# Designing an antibody Fv against a PepSY domain-containing protein

## The starting design and how it sits

Our target is a PepSY domain-containing protein from Chloroflexota: MDPKTIKSISAQIYRQFPEMSGIAPKVRARPVPESQRAFKKPAAPTYLLNYQTKAALPEGKSISRWVRVVVDAQGKIIKITTSH

The starting binder is an antibody Fv: VH: EVQLQESGPSLVKPSQTLSLTCSVTGDSNSLFTTSWIRKFPGNKLEYMGYIVSSGRTYYHPSLKSRISITRDTSKNQYYLQLNSVTTEDTATYYCARQNLAYWGQGTSVTVSS VL: DIVLTQSPATLSVTPGDSVSLSCRASQSVDFFLHWYQQKSHESPRLLIKYASTLESGIPSRFSGSGSGTDFTLSINSVETEDFGMYFCQQDLSYPFTFGGGTKLEIK

In silico complex, binder last:
């Protein structure tokens, strides 16, 4: 996935989740599962972008916060999930 | 397909509150941003503000003291209130979604005594 | 605020002509520049996103180029349905802003 597409997706995510601003996502291609490939013609690949940070809690504790974004090959957002 | 439709009064008197509704169909994903834009006479466009999935809002600085964007996620409706209107608020008002990829048809609002 | 200056204000052409519309930003918007078409009595329609990416369903005669401060919308062989207003819009820096528009009209 090219850097321009990652930047465009990130700008949308930072707008919706300001706590993720400036965090570079970890990007993975999501290949079609072997079972789906064998049963039906392969679907186009999607990508997972994982934005993660730690939020401070009282008494010196912290919690992991994440936003996970599934996008198609053209960078259209298909699904967003969050730690909350 | 995503469809947006604005509704509300077409005429509002100065000093009153303008209240508009954006009804969204074909898209139940509440995680997308919904925006309000207006077009003044003379074809000038203004990005008024937006509301994100958490309910957090962002407003144009010149409007911040008198604008409110709210929602009812159970009805998939988004609301614009603009207080203390003047004739300079006469415009066509649009709602838009997914980074302005989908626009409503617009509603013409005149502010006149 | 980032000011987007569109030129020319009006462009008169004959169907079949190829044209270029300019949008210049007062400071860099990187590639966070989008182009919209608005015909009379219609809503704005997204044509080009992120400077050069054609929106789904938009004819391939439309293309976009540029980055930073200087952007161009090109229409190869204008069709009669293309006449109307064209706006650029940036969403890199809040408040998000639109250009003043270019009117594309029949000669």
């Amino acid at each position: 996935m090219d850097p321009k597409t990652i930047k465009s997706i990130s700008a949308q995510i930072y707008r919706q989740f300001p706590e993720m601003s400036g965090i570079a996502p970890k990007v993975r291609a999501r290949p079609v599962p072997e079972s789906q490939r064998a049963f039906k013609k392969p679907a186009a690949p999607t990508y997972l972008l994982n934005y993660q940070t730690k939020a401070a809690l009282p008494e010196g504790k912290s919690i992991s916060r994440w936003v996970r974004v599934v996008v198609d090959a053209q960078g259209k957002i298909i699904k967003i999930t969050t730690s909350h | 397909e995503v469809q947006l439709q604005e509704s509300g009064p077409s005429l509002v008197k100065p000093s009153q509150t303008l209240s508009l509704t954006c009804s969204v169909t074909g898209d139940s994903n509440s995680l997308f941003t919904t925006s309000w834009i207006r077009k003044f006479p003379g074809n000038k466009l203004e990005y008024m503000g937006y509301i994100v999935s958490s309910g957090r809002t962002y407003y144009h600085p010149s409007l911040k003291s008198r604008i409110s964007i709210t929602r009812d996620t159970s009805k998939n409706q988004y609301y614009l209130q603009l207080n203390s209107v003047t004739t300079e608020d006469t415009a066509t008002y649009y709602c838009a979604r997914q980074n302005l990829a989908y626009w409503g048809q617009g509603t013409s609002v005149t502010v006149s005594s | 605020d980032i000011v987007l200056t569109q030129s020319p204000a009006t462009l008169s052409v004959t169907p079949g002509d190829s044209v270029s519309l300019s949008c210049r930003a007062s400071q860099s918007v990187d590639f966070f520049l989008h182009w919209y078409q608005q015909k009379s009595h219609e809503s704005p329609r997204l044509l080009i996103k992120y400077a050069s990416t054609l929106e789904s369903g938009i004819p391939s005669r439309f293309s976009g180029s540029g980055s930073g401060t200087d952007f161009t919308l090109s229409i190869n062989s204008v069709e009669t349905e293309d006449f109307g207003m064209y706006f650029c819009q940036q969403d890199l820096s809040y408040p998000f802003t639109f250009g003043g528009g270019t009117k594309l009209e029949i000669k």

All structures here are computed, as is every judgment of whether binding rises, falls or holds; nothing is measured. H: and L: mark the heavy and light chains, each numbered sequentially, and unprefixed residues are the target's.

The light chain lies along a target helix, with aromatic rings against Lys4, Lys7, Ser8 and Ala11 and a salt bridge from L:Asp30 to Lys7. Both chains surround Arg15. The heavy chain also covers Gln16 and Pro18 and reaches Ile77, in a loop, and Ile80, in the adjoining strand.

Each mutant is built on and compared with the working design, the best so far.

## H:L31R/H:V52T

H:Leu31, in CDR-H1, rests on Ile80 and makes a backbone hydrogen bond to Gln16. H:Val52, in CDR-H2, lies against Gln16.

Predicted binding for this mutant seems weaker than for the starting design. No reliable complex emerges, so we can only infer that polar side chains may suit these packing positions poorly.

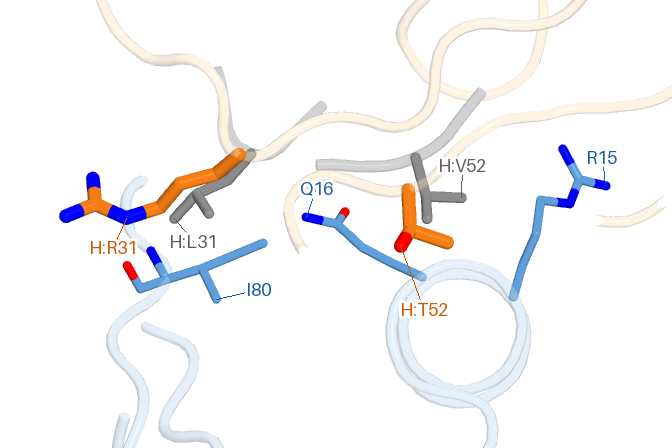
H:L31R/H:V52T near Arg15, Gln16 and Ile80, with old side chains gray, new ones orange and target residues blue. Dashes in these pictures mark polar contacts in a single prediction; the text follows the consensus of the predictions, so the two can differ.

## H:Y50K/H:Y102F

H:Tyr50 leans on Arg15, while H:Tyr102, in CDR-H3, only grazes Lys76.

When evaluated, the pair hurts predicted binding. The pose is uncertain, but a lysine beside Arg15 would plausibly be repelled.

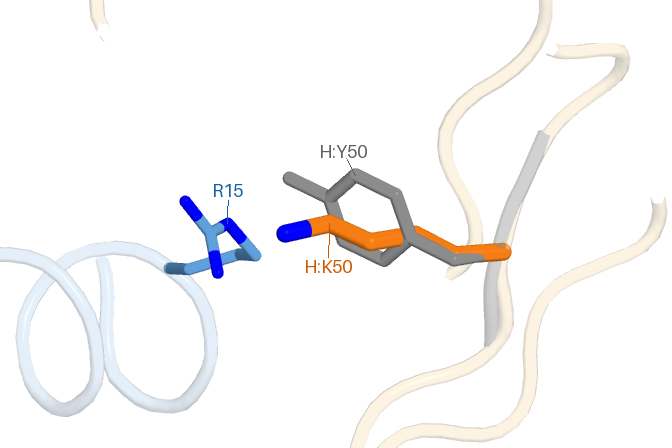
H:Y50K overlaid on the earlier pose, near Arg15.

## H:L31Y/L:Y94D

H:Leu31 contacts Ile80 and Gln16. L:Tyr94, in CDR-L3, has no steady partner.

Applied to the starting design, these replacements favor predicted binding, and the mutant becomes the working design. H:Tyr31 keeps the backbone bond, spreads over Phe17, Ile80 and Thr82, and hydrogen-bonds to Thr82. L:Asp94 forms a salt bridge with Arg15, while L:Asp91 loses its own and other contacts around that arginine shift. The broader ring, the new charge pair or both may account for the gain.

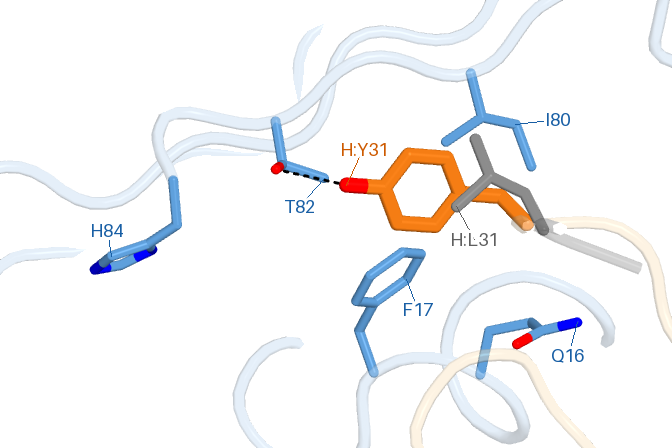
H:L31Y with Gln16, Phe17, Ile80, Thr82 and His84.

## H:S53R/L:E55I/L:L92F

H:Ser53 hydrogen-bonds to Gln16 through both backbone and side chain. L:Leu92 makes a backbone bond to Arg15, and L:Glu55 has no steady contact.

For this mutant, modelled association is disfavored relative to the working design. H:Arg53 keeps only the backbone bond, and neither L:Phe92 nor L:Ile55 engages the target. The lost hydrogen bonds may outweigh the return of the L:Asp91 salt bridge and of H:Tyr50 packing against Arg15.

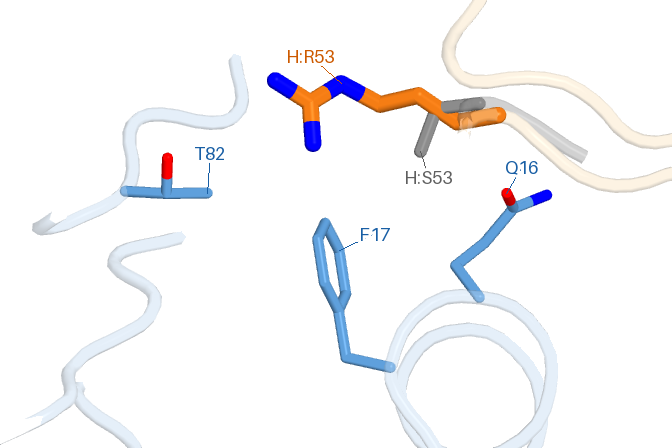
H:S53R with Gln16, Phe17 and Thr82.

## H:Y31N/L:D94S

H:Tyr31 covers Phe17, Ile80 and Thr82, and L:Asp94 pairs with Arg15.

Were the binder to take on these replacements, we would expect a large loss of binding. No dependable pose is found. Removing both the ring and the charge probably weakens two anchors at once.

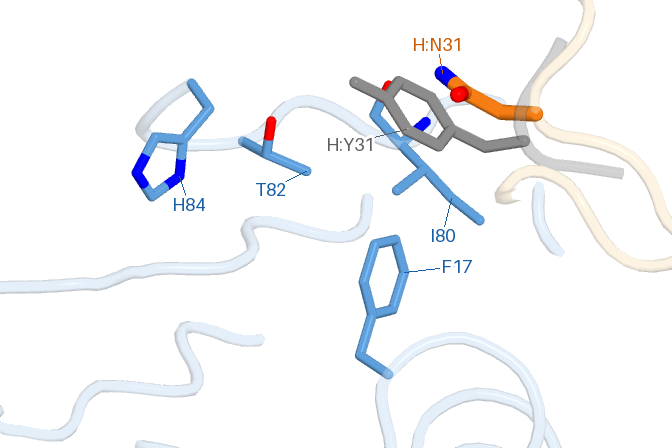
H:Y31N overlaid on the earlier pose, near Phe17, Ile80, Thr82 and His84.

## L:D91R/L:L92N/L:S93N

In CDR-L3, L:Asp91 and L:Ser93 only brush Arg15, while the L:Leu92 backbone bonds to it.

Predicted binding strength seems about level with the working design, which we keep. The binder adopts a different pose: L:Arg91 makes a backbone bond to Gln16, and L:Asn92 bonds to Gln12 as well as Arg15. L:Asn93 remains marginal. New hydrogen bonds in a rearranged interface need not add up to a gain.

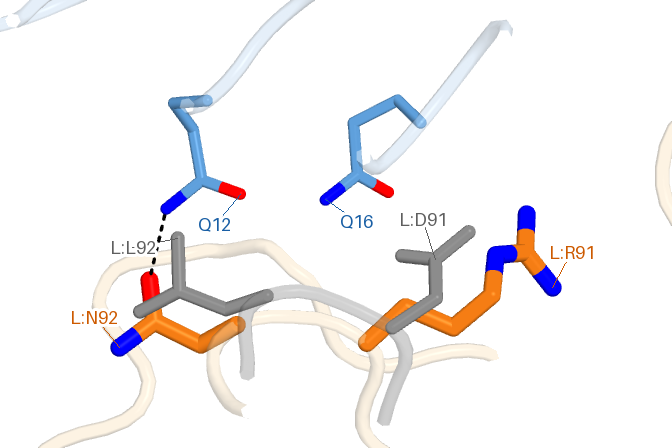
L:L92N/L:D91R near Gln12 and Gln16, with the old binder overlaid on the new pose.

## H:V52I/H:S53P/L:D30S

H:Val52 and H:Ser53 hold Gln16 by packing and hydrogen bonds, respectively. L:Asp30 pairs with Lys7.

On evaluation, this combination badly hurts predicted binding, and the binder cannot be placed reliably. Proline lacks both serine's hydroxyl and a backbone NH, and L:Ser30 cannot form a salt bridge, so several polar links are probably lost together.

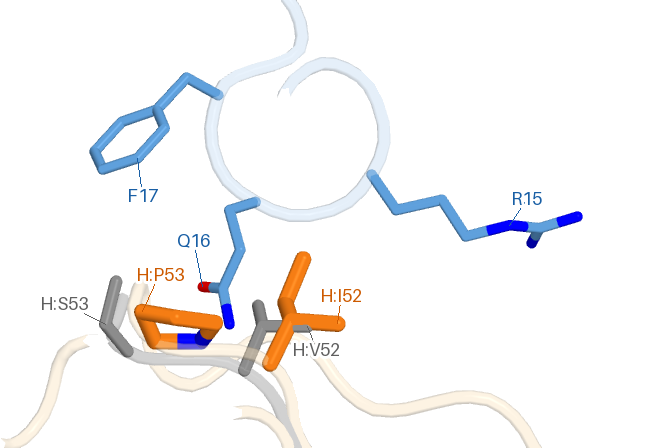
H:S53P/H:V52I overlaid on the earlier pose, near Arg15, Gln16 and Phe17.

## H:F32M/H:Y50Q/L:T53R

H:Phe32 rests on Ile77, H:Tyr50 now hydrogen-bonds to Arg15, and L:Thr53, in CDR-L2, lightly touches Gln74.

Applied to the working design, the set favors computed binding and is carried forward. L:Arg53 hydrogen-bonds to Thr5 and the Gln74 backbone. H:Gln50 preserves the bond to Arg15, and H:Tyr58 now engages that arginine too. H:Met32 has no steady contact, and some bonds to Gln16 lapse. The long reach of L:Arg53 may help, though its share cannot be separated.

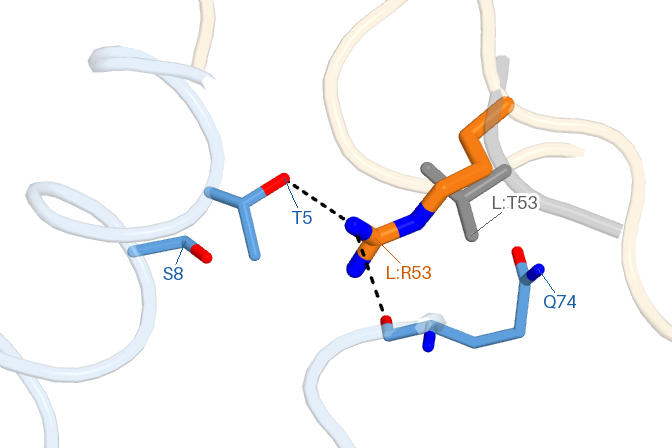
L:T53R with Thr5, Ser8 and Gln74.

## H:R56L/L:F32E

H:Arg56 lies over Pro18. L:Phe32, in CDR-L1, covers Lys7, Ser8 and Ala11.

For the binder carrying this pair, predicted association is strongly disfavored, with no trustworthy pose. Glutamate might seem a good partner for Lys7, but the small Ser8 and Ala11 leave a flat helix face that probably prefers a ring. The change over Pro18 may also contribute.

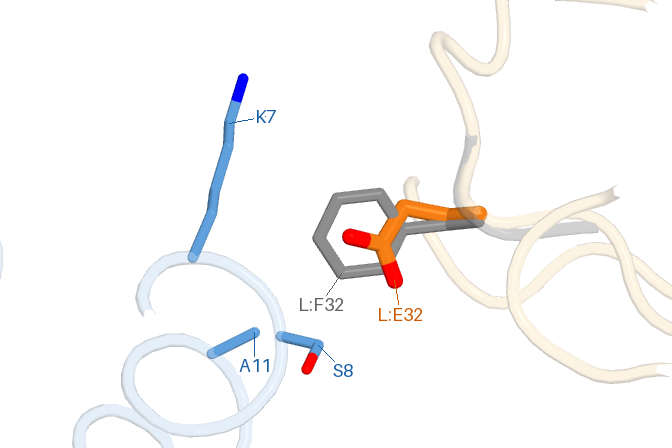
L:F32E overlaid on the earlier pose, near Lys7, Ser8 and Ala11.

## H:V52T/H:Y58D/L:F96Q

H:Val52 touches Gln16. H:Tyr58 and L:Phe96 both press against Arg15, the tyrosine also bonding to its backbone.

Adopting these replacements would bring a large predicted loss of binding. H:Thr52 still meets Gln16, but H:Asp58 finds no partner, L:Gln96 scarcely reaches Arg15, and H:Gln50 loses its bond. Aromatic rings pack well against arginine, and a nearby acid seems to be no substitute.

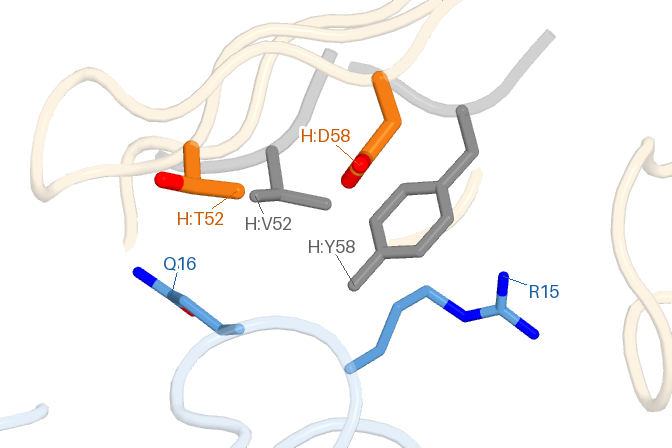
H:V52T/H:Y58D with Arg15 and Gln16.

## H:R56Y/H:Y58F/L:Y50H/L:F96V

H:Arg56 contacts Pro18, H:Tyr58 and L:Phe96 flank Arg15, and L:Tyr50 sits on Ser8.

Predicted binding for this mutant seems far weaker than for the working design, and its placement is unresolved. Smaller side chains at L:50 and L:96 may leave the helix poorly covered, but four simultaneous replacements prevent assigning blame.

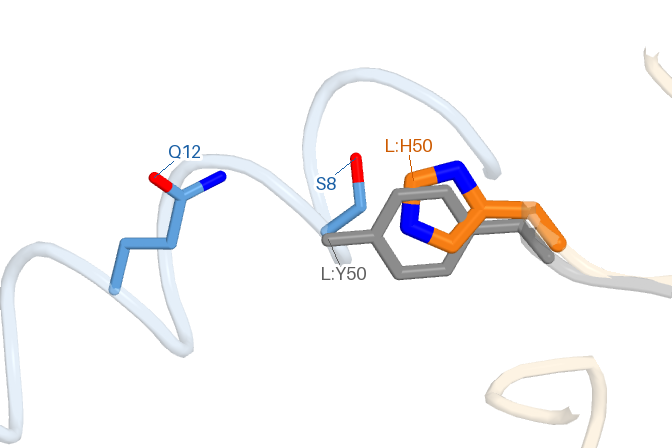
L:Y50H overlaid on the earlier pose, near Ser8 and Gln12.

## H:S54T/L:S52D

H:Ser54 just reaches Gln16, and L:Ser52 hydrogen-bonds to Lys4.

When evaluated, the pair helps predicted binding, giving a new working design. H:Thr54 settles against Phe17, and L:Asp52 forms a salt bridge with Lys4. H:Asn29 gains a bond to the Ile77 backbone, while H:Tyr31 loses one to Ile78. The added methyl group and charge pair apparently outweigh this loss and a close approach of L:Arg53 to the like-charged Lys4.

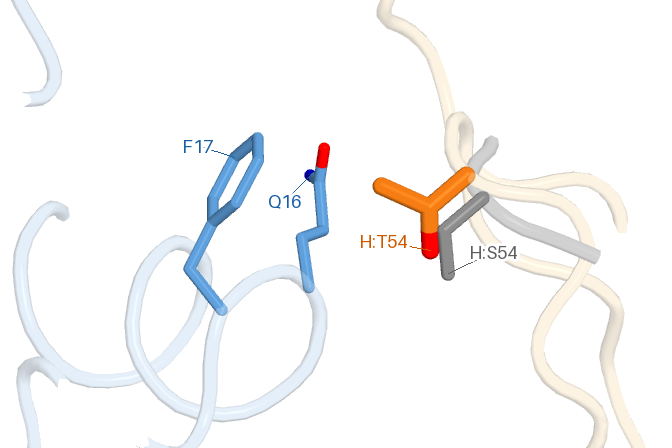
H:S54T with Gln16 and Phe17.

## H:Y31V/H:Q98Y/L:Y50Q/L:F96D

H:Tyr31 now lies along Ile78, Lys79 and Ile80, and H:Gln98 skims Lys76. L:Tyr50 contacts Lys4 and Ser8, and L:Phe96 contacts Arg15.

Applied to the working design, this set strongly disfavors predicted binding and yields no credible pose. Three interface rings disappear, and a new one at the marginal H:98 presumably cannot compensate.

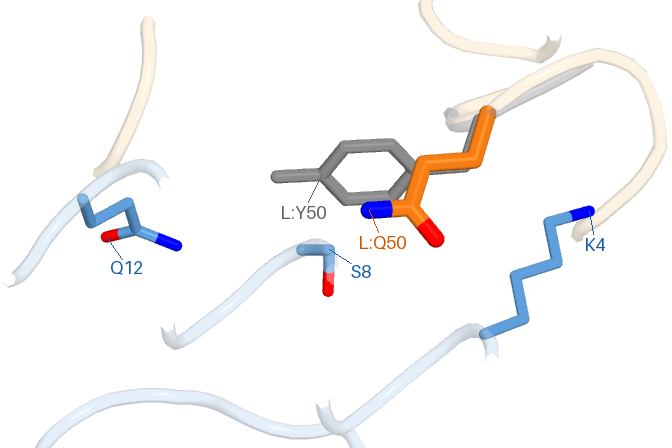
L:Y50Q overlaid on the earlier pose, near Lys4, Ser8 and Gln12.

## H:N99L/L:L92K

H:Asn99, in CDR-H3, touches and hydrogen-bonds to Gln12. L:Leu92 no longer has a steady contact.

For this mutant, modelled association is roughly on par with the working design, which stays. H:Leu99 keeps the packing without the bond, and L:Lys92 finds no partner. Nonpolar contact with Gln12 appears sufficient here.

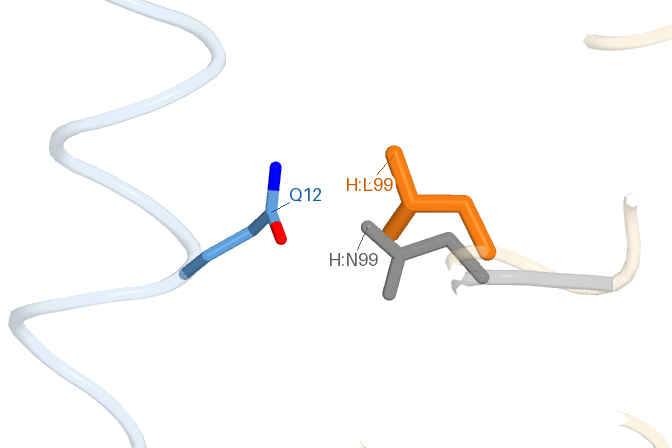
H:N99L with Gln12.

## H:S30P/H:T33E/H:Y58F/H:N99L

H:Ser30 has no steady contact, and H:Thr33 grazes Gln16. H:Tyr58 and H:Asn99 each pack and hydrogen-bond, at Arg15 and Gln12 respectively.

Were the binder to take on these replacements, the predicted result would be improved binding, so we carry them forward. H:Phe58 and H:Leu99 retain the packing. H:Arg56 now bonds to the Arg15 backbone, and H:Met32 meets Ile77. H:Pro30 and H:Glu33 make no steady contact, so any effect may come through the shape or charge of CDR-H1. Notice that H:Y58F also appeared in a much poorer mutant: a group's outcome is no verdict on each member.

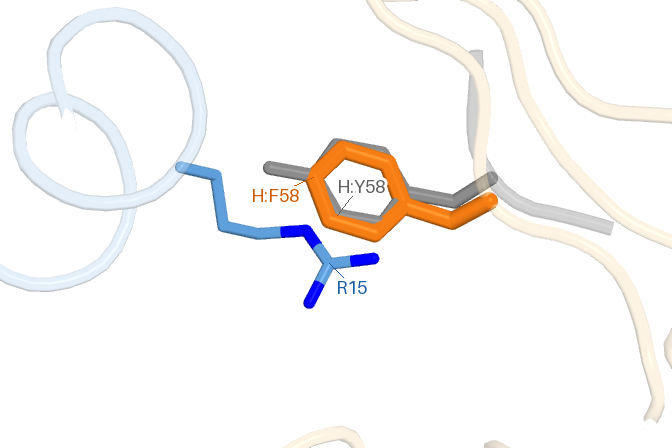
H:Y58F with Arg15.

## H:Y31R/L:D52E

H:Tyr31 covers Ile78 through Ile80 and makes a backbone bond to Gln16. L:Asp52 pairs with Lys4.

Computed binding for this mutant seems far weaker than for the working design. L:Glu52 keeps the salt bridge, whereas H:Arg31 loses steady contact and H:Asn29 releases Ile77. This points to the missing ring as the likelier cause, with possible repulsion from Lys79.

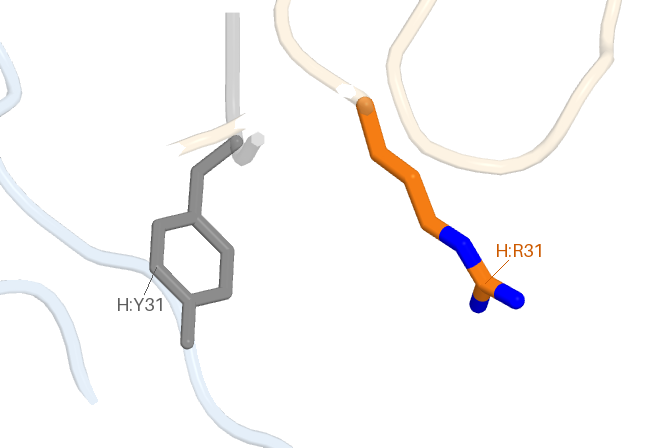
H:Y31R, with the old binder overlaid on the new pose and no target residue close enough to draw.

## H:Y31W/H:L99I/L:D30Y/L:D94E

H:Tyr31 lies on the strand and H:Leu99 on Gln12. L:Asp30 and L:Asp94 pair with Lys7 and Arg15, respectively.

On evaluation, these replacements severely hurt predicted binding, leaving the pose undetermined. Tryptophan may be too bulky, but removing one acid and lengthening another could equally be responsible.

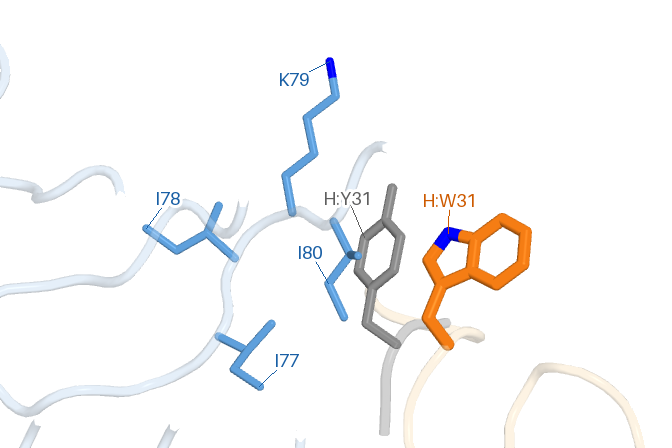
H:Y31W overlaid on the earlier pose, near Ile77, Ile78, Lys79 and Ile80.

## H:Y31H/H:L99P

Again H:Tyr31 contacts the strand and Gln16, while H:Leu99 rests on Gln12.

Applied to the working design, the pair disfavors predicted binding. H:His31 still touches Ile77, Lys79 and Ile80 and bonds to the Ile80 backbone, but loses Gln16. H:Pro99 leaves Gln12, and H:Met32 leaves Ile77. Histidine seems a partial stand-in for tyrosine, and proline may distort CDR-H3.

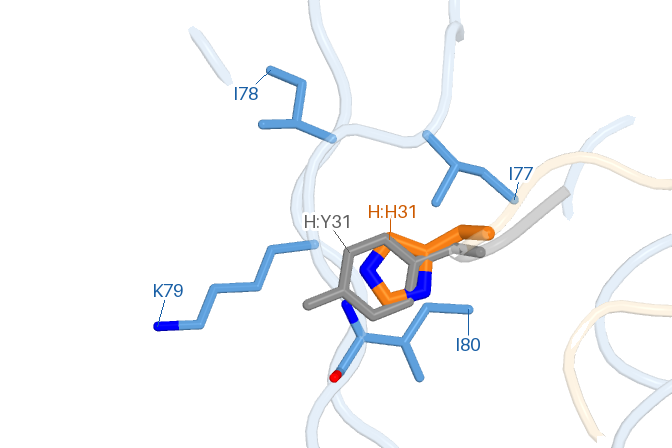
H:Y31H with Ile77, Ile78, Lys79 and Ile80.

## What this target wants from a binder

The best design carries H:S30P/H:L31Y/H:F32M/H:T33E/H:Y50Q/H:S54T/H:Y58F/H:N99L and L:S52D/L:T53R/L:Y94D. It is predicted to bind far better than the start, with a confidently modelled interface.

Its sequence is: VH: EVQLQESGPSLVKPSQTLSLTCSVTGDSNPYMETSWIRKFPGNKLEYMGQIVSTGRTFYHPSLKSRISITRDTSKNQYYLQLNSVTTEDTATYYCARQLLAYWGQGTSVTVSS VL: DIVLTQSPATLSVTPGDSVSLSCRASQSVDFFLHWYQQKSHESPRLLIKYADRLESGIPSRFSGSGSGTDFTLSINSVETEDFGMYFCQQDLSDPFTFGGGTKLEIK

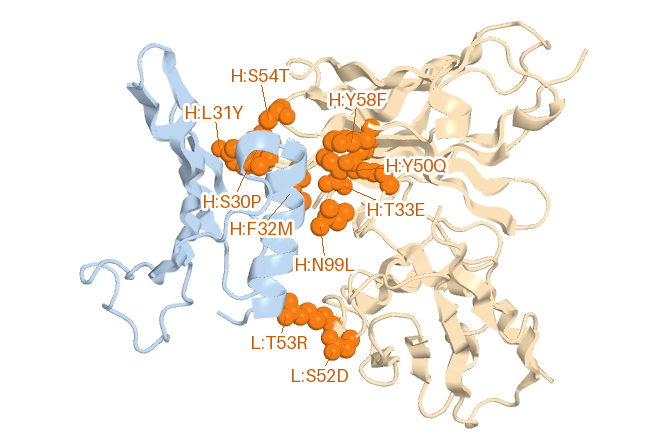
The final complex, with the target pale blue, the binder pale orange and side chains that differ from the start as orange spheres.

Since replacements came in groups, each preference is an inference. The predictions favor aspartates facing the helix's positive charges: L:Asp52 at Lys4, L:Asp30 at Lys7 and L:Asp94 at Arg15. They also favor aromatic cover, with L:Phe31, L:Phe32 and L:Tyr50 along the helix, H:Phe58 and L:Phe96 around Arg15, and H:Tyr31 on the Ile78 to Ile80 strand.

Around Gln16 and Phe17, they favor compact side chains: H:Val52 for packing, and H:Ser53 and H:Thr54 for their hydroxyls. Glutamine at H:50 bonds to Arg15, and leucine at H:99 suffices against Gln12. Arginines fit at the edges, with H:Arg56 over Pro18 and L:Arg53 reaching Asp2 and Thr5.

The predictions argue against exchanging the rings at H:31, H:58, L:32, L:50 or L:96 for small or charged residues, removing the acids facing Lys7 and Arg15, putting a positive charge at H:31 or H:50, and placing proline at H:53 or H:99.